Scientist: A phenylalanine on one of the target's helices lies amid the binder's contacts, with charged residues nearby. The target is an aphid (Aphidomorpha) CSN8/PSMD8/EIF3K domain-containing protein, possibly just one domain of it.

Target: MPSQNMISEPLDVSFVIEELENDEIQEGCLTAEQYTKLFSAYLYTNELCAAKFLWRRVPEPVKADPELHKVWSIGKALWTKHYTQAYELIDCKWSSVLEPIMVAIKRRIQQDTLKFISMHYENIQLDKFQTFMGVDKEQAERIVESEGWTCRNGYVLPIAINEPDLGLGGSQEILDRLVTLSSFTSYIEN

Starting 63-residue minibinder: MTAEEELERFERQFKLFLNSPSLPEEVASDPEAAELWERFRAAKDVEEKIAIAIALMEKLPWD

Here is the predicted structure of the unmutated complex.
Amino acid sequence: MPSQNMISEPLDVSFVIEELENDEIQEGCLTAEQYTKLFSAYLYTNELCAAKFLWRRVPEPVKADPELHKVWSIGKALWTKHYTQAYELIDCKWSSVLEPIMVAIKRRIQQDTLKFISMHYENIQLDKFQTFMGVDKEQAERIVESEGWTCRNGYVLPIAINEPDLGLGGSQEILDRLVTLSSFTSYIEN
Amino acid sequence: MTAEEELERFERQFKLFLNSPSLPEEVASDPEAAELWERFRAAKDVEEKIAIAIALMEKLPWD
């Protein structure tokens, strides 16, 4: 029994997305449980465009499912930049099936946000950093220390990261506009 | 992810949306959305495809 695994990705999210999308194509619709998994997977992969289209195609009676609606509310909060609300929803009690992916979603959002802050701020107020990261003061200070950043006089001073590697995907600047419309950690949107 | 991969994802997502039996009638019969989709499929330029994808997304409010 492989009990030596520390923390690992709870699922292969790409496989889950492909499987569920194929199932929807074959069946014409999914169950509330399947839609919830798919929506959660889109949140993890930061595919809010896909999540937006998914919500628009979910049958109205199915939208009433409490867990599905709660996952959608996370997406809506991220889309509208209500980060405190998004973190509160992610930190709710979830079913055993969803809890691991909610933990993974939070970690991915935090990593993206940390990168965003390092690229766009020479300094940021500690309380604003806490809000963006969804953490208390002690956690914020631990993150700052682990990143090698400085915290002084109530301000966090990031170590600047090089500009995003726009060459990785060719047309990255153009892509960033599309991503801005569909991403909760938009680097361009004000 | 590359711009081409993102556009492939968008195309797949929009096809899923259009083929859904729960597609709202106002979207299903919107001639502007239909024209944008035709232009998206015909376009070869990445920047043009992205601009059309953005226009399609803006026609679809969250709620």

Colleague: That is the target's F53, touched by the binder's first and fourth helices and its tail. Every structure and outcome here is computed, with no lab measurement behind it.

Scientist: How does E6→L/F17→Y in the binder alter the interaction?

Colleague: The predicted interaction is about the same, so the start remains the running best. In the first helix, L6 rests on the target's L178 instead of L175. Y17 keeps the ring contacts with the target's F53 and R56 and adds a hydrogen bond to R56.

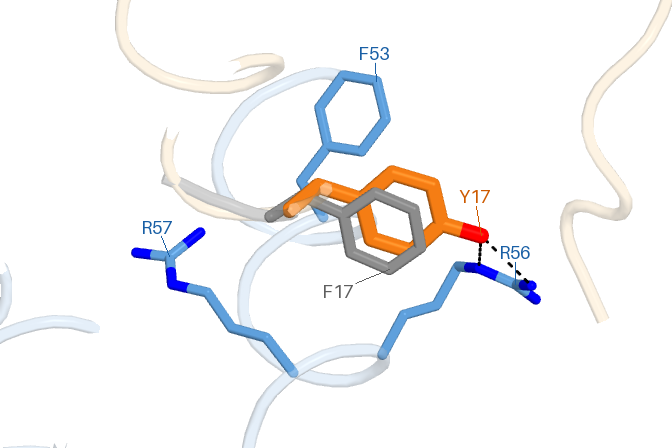
F17→Y beside the target's F53, R56 and R57, with the old side chain gray, the new one orange and target residues blue. The close-ups each come from a single predicted structure, whose polar contacts are dashed; only those that persist from model to model count as bonds in the text.

Scientist: Which way does affinity move with F14→W/S20→E?

Colleague: Downward, in the prediction. F14 lies against the target's F53, and loop residue S20 hydrogen-bonds to the backbone of the target's R57. The mutant has no reliable pose, so neither swap can be singled out.

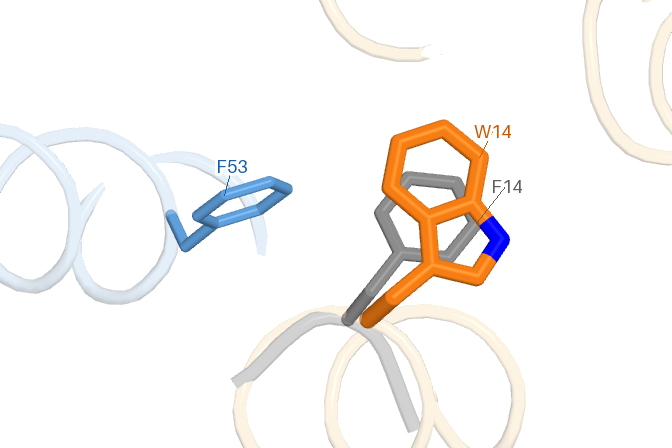
F14→W beside the target's F53.

Scientist: Is the effect of L16→E positive, negative or null?

Colleague: Negative for predicted affinity. L16, in the first helix, nestles against the target's E21, I25 and R57. The mutant's placement is uncertain, but a carboxylate would plausibly suit neither greasy I25 nor acidic E21.

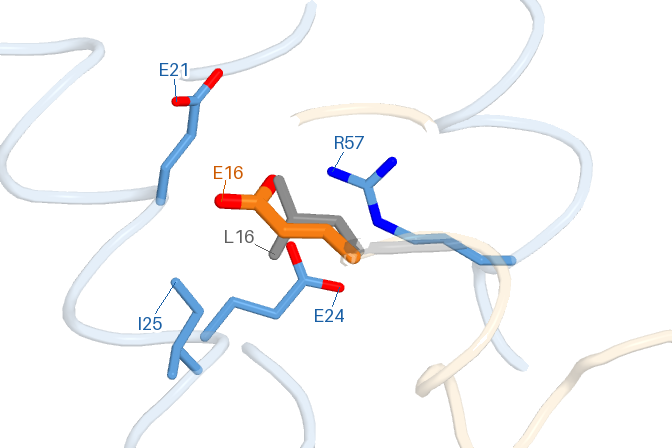
L16→E laid onto the earlier pose, near the target's E21, E24, I25 and R57.

Scientist: What does F17→Y do alone?

Colleague: It enhances the modelled interaction and becomes the running best. The ring still meets the target's F53 and R56, and tyrosine, with its added hydroxyl, hydrogen-bonds to R56. That suggests E6→L offset the benefit earlier.

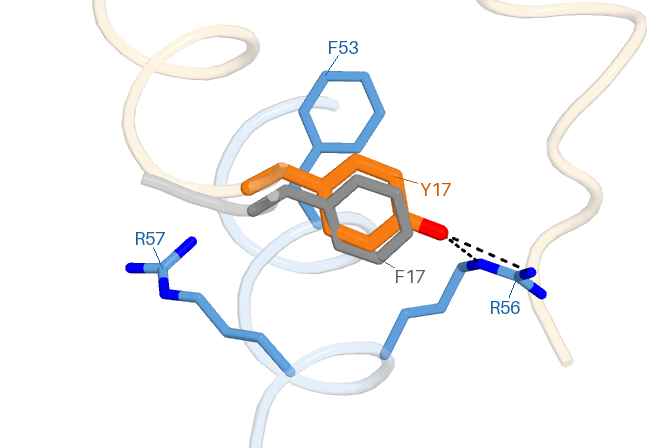
F17→Y with the target's F53, R56 and R57.

Scientist: Where does R9→Y/E47→S take affinity?

Colleague: Sharply downward, as computed. The binder's R9 forms a salt bridge with the target's E47, while the binder's own E47, in the fourth helix, hydrogen-bonds to the target's S171. Losing either could matter, but the mutant has no dependable pose to tell us.

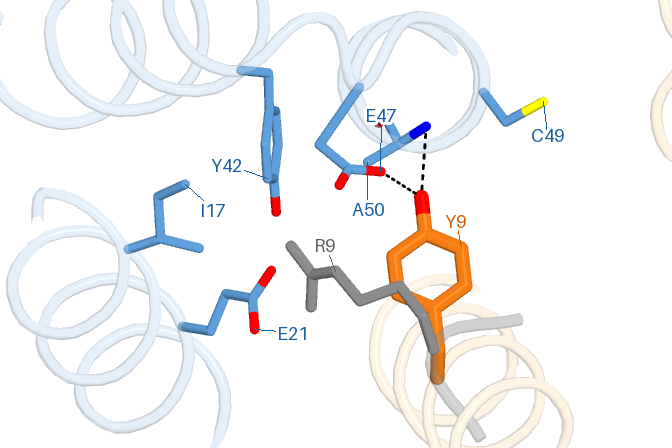
R9→Y near the target's E21, Y42 and E47.

Scientist: What is the effect of E6→D?

Colleague: The predicted effect is negative. E6 leans on the target's L175 and V179, whereas aspartate makes no lasting contact. It has the same charge but one less carbon, so reach may matter, as may its poorer fit in helices.

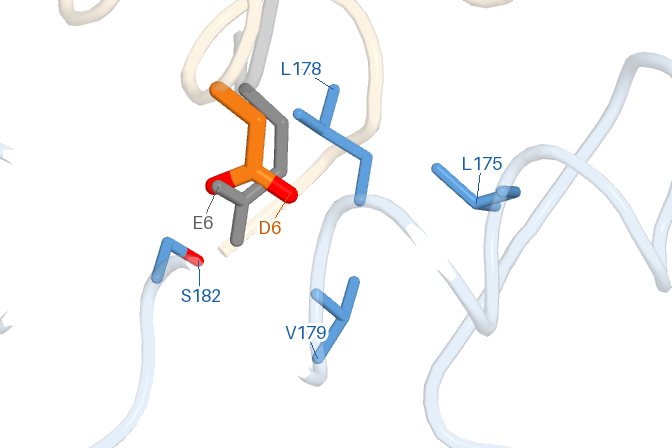
E6→D near the target's L175, L178, V179 and S182.

Scientist: How does R9→H/F14→M change the interaction?

Colleague: It is predicted to be greatly diminished. M14 still meets the target's F53, but the shorter, mostly neutral H9 only grazes the target's E47, losing the salt bridge. The binder's L60 also loses its backbone hydrogen bond to the target's K52. I suspect the salt bridge, though the swaps come together.

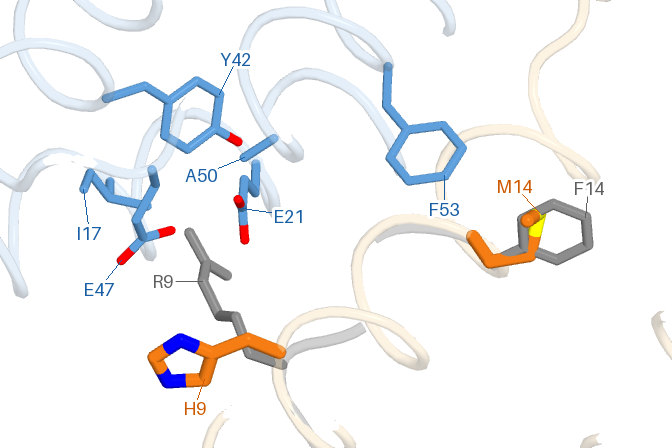
R9→H/F14→M near the target's E21, E47 and F53.

Scientist: Which direction with R12→Y/Q13→G?

Colleague: Predicted affinity moves upward, and this mutant becomes the running best. Y12 lies against the target's E21, replacing a salt bridge. G13 gives up glutamine's hydrogen bonds to the target's E21 and Y42 and hardly touches anything. Meanwhile the binder's L16 and P61 pick up the target's R57 and R56, respectively. Perhaps the binder settles better, but neither swap can take the credit alone.

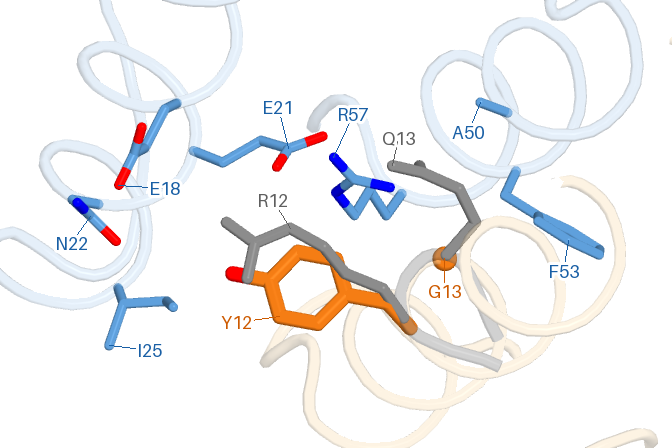
R12→Y/Q13→G near the target's E21, I25, F53 and R57.

Scientist: Is E58→L/D63→L positive, negative or null?

Colleague: Strongly negative, by prediction. Position 58, in the fourth helix, touches the target's L181 either way, and terminal position 63 only skims the target's W55, R56 and W72. Those contacts don't explain the drop, although the binder's distant L16 does lose the target's E21 and I25.

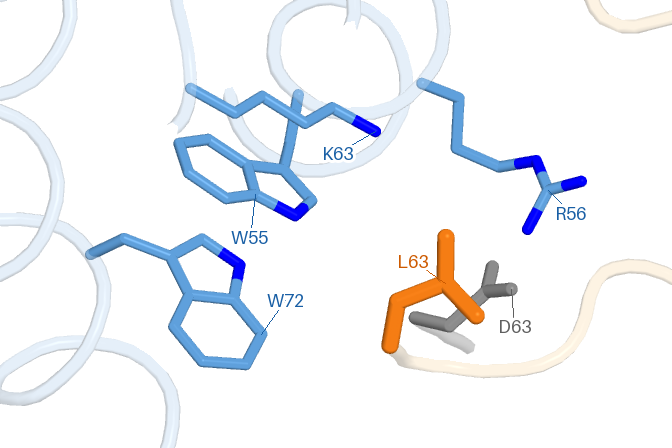
D63→L near the target's W55, R56, K63 and W72.

Scientist: What does L16→I do to the interaction?

Colleague: It greatly weakens the modelled interaction, leaving no trustworthy pose. Isoleucine is just as greasy but branches nearer the backbone, so leucine's shape may be what fits among the target's E21, I25 and R57.

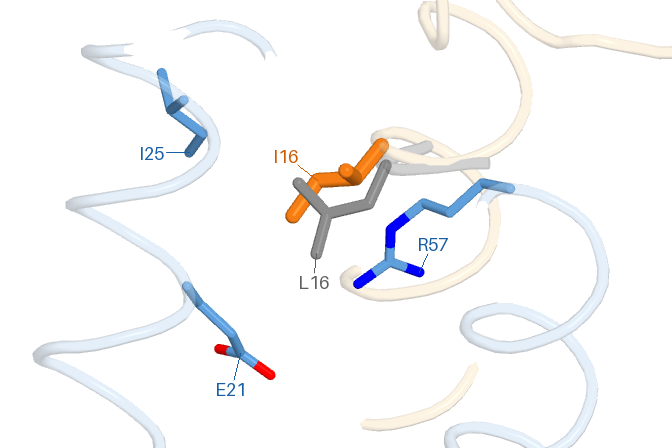
L16→I laid onto the earlier pose, with the target's E21, I25 and R57.

Scientist: Where does affinity go with Y17→F?

Colleague: Steeply downward, in the prediction. The ring keeps the target's F53 and R56, but the hydrogen bond to R56 goes, and the binder's L16 slips off the target's E21 and I25. Alongside the forward swap, this suggests the hydroxyl helps seat the helix.

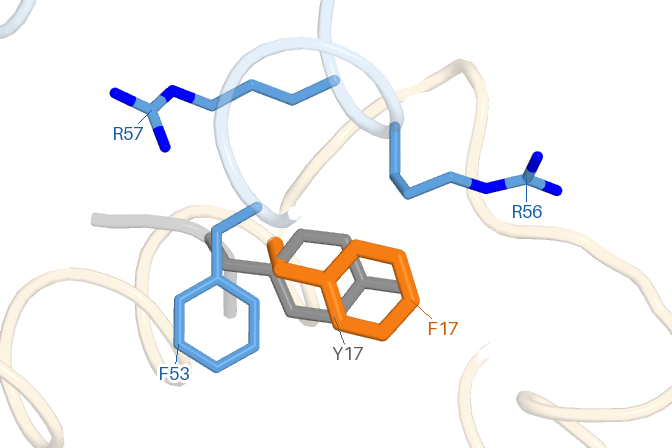
Y17→F beside the target's F53, R56 and R57.

Scientist: And the effect of F14→R?

Colleague: Its computed effect is strongly negative. Arginine scarcely reaches the target's F53, where phenylalanine makes steady contact. The binder's Y17 loses its hydrogen bond, and its L16 leaves the target's E21 and I25. A long, charged side chain here may unseat the helix.

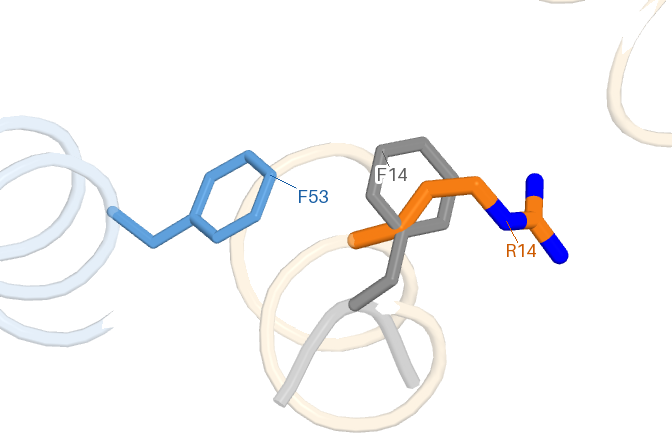
F14→R next to the target's F53.

Scientist: How does F14→A alter the interaction?

Colleague: The predicted interaction is enhanced, making this the running best. Alanine's methyl still touches the target's F53. In the tail, the binder's W62 gains contact with the target's F39 and backbone hydrogen bonds to its W55 and W72. A small nonpolar group seems sufficient and may let the binder sit more snugly.

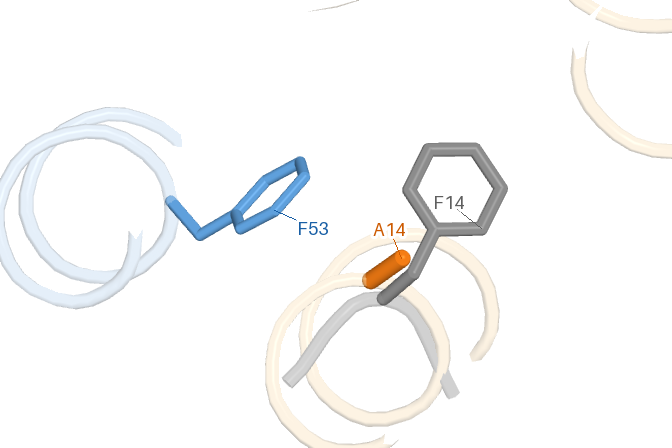
F14→A next to the target's F53.

Scientist: With A14 in place, which way does L16→I move affinity?

Colleague: Far downward again, as modelled. I16 keeps the target's R57 but loses E21 and I25, and the binder's Y12, Y17 and S20 each shed a contact. That supports the idea that shape matters here.

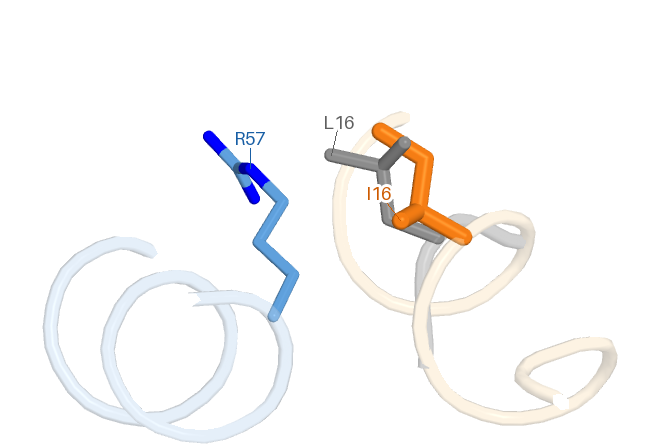
L16→I by the target's R57, with the old binder laid onto the new pose.

Scientist: What effect does E6→R/Y12→R have?

Colleague: A negative one on predicted affinity. R12 regains a salt bridge to the target's E21 and hydrogen-bonds to its N22. R6 only brushes the target around E47 and L175, where E6 now has no stable contact. The binder's W62 loses its backbone bond to the target's W55. Added polar contacts guarantee nothing, though either swap could be responsible.

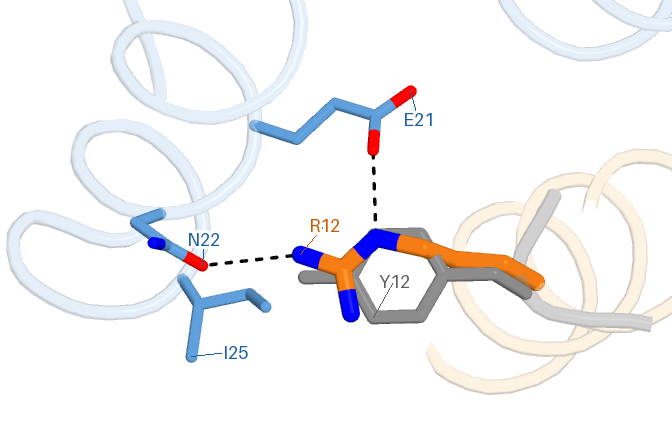
Y12→R near the target's E21, N22 and I25.

Scientist: So which design comes out best overall?

Colleague: The one carrying R12→Y/Q13→G/F14→A/F17→Y. Its interface is confidently modelled, and it is predicted to bind far better than the start.

Final sequence: MTAEEELERFEYGAKLYLNSPSLPEEVASDPEAAELWERFRAAKDVEEKIAIAIALMEKLPWD

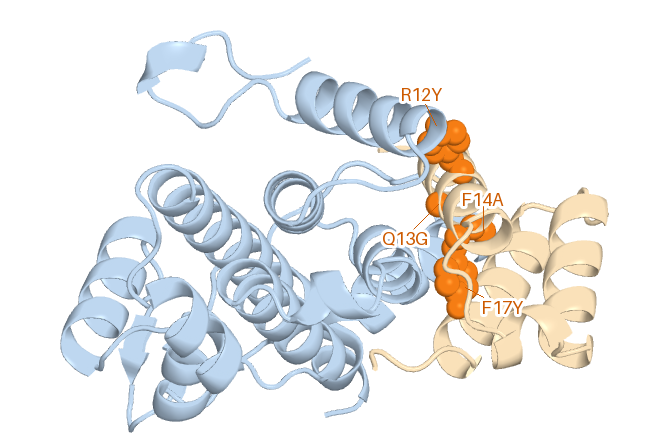
The final complex, with the target pale blue, the binder pale orange and side chains that differ from the start as orange spheres.

Scientist: What does this target want from a binder?

Colleague: The predictions favor nonpolar cover for the target's F53, supplied by the binder's F10, A14, Y17, M57 and L60. Position 17 prefers tyrosine, which also hydrogen-bonds to the target's R56. Position 16 prefers leucine and 14 small alanine, while Y12 and G13 are supported only as a pair. The binder's R9 pairs with the target's E21 and E47, though it is never swapped alone.

The binder's I50 and I54 cover the target's greasy stretch from I174 to L181, and its W62 tucks among the target's F39, W72 and W79, but these go untested. The predictions disfavor glutamate or isoleucine at binder position 16, arginine at 14, phenylalanine at 17, aspartate at 6, and leucines at 58 and 63 together.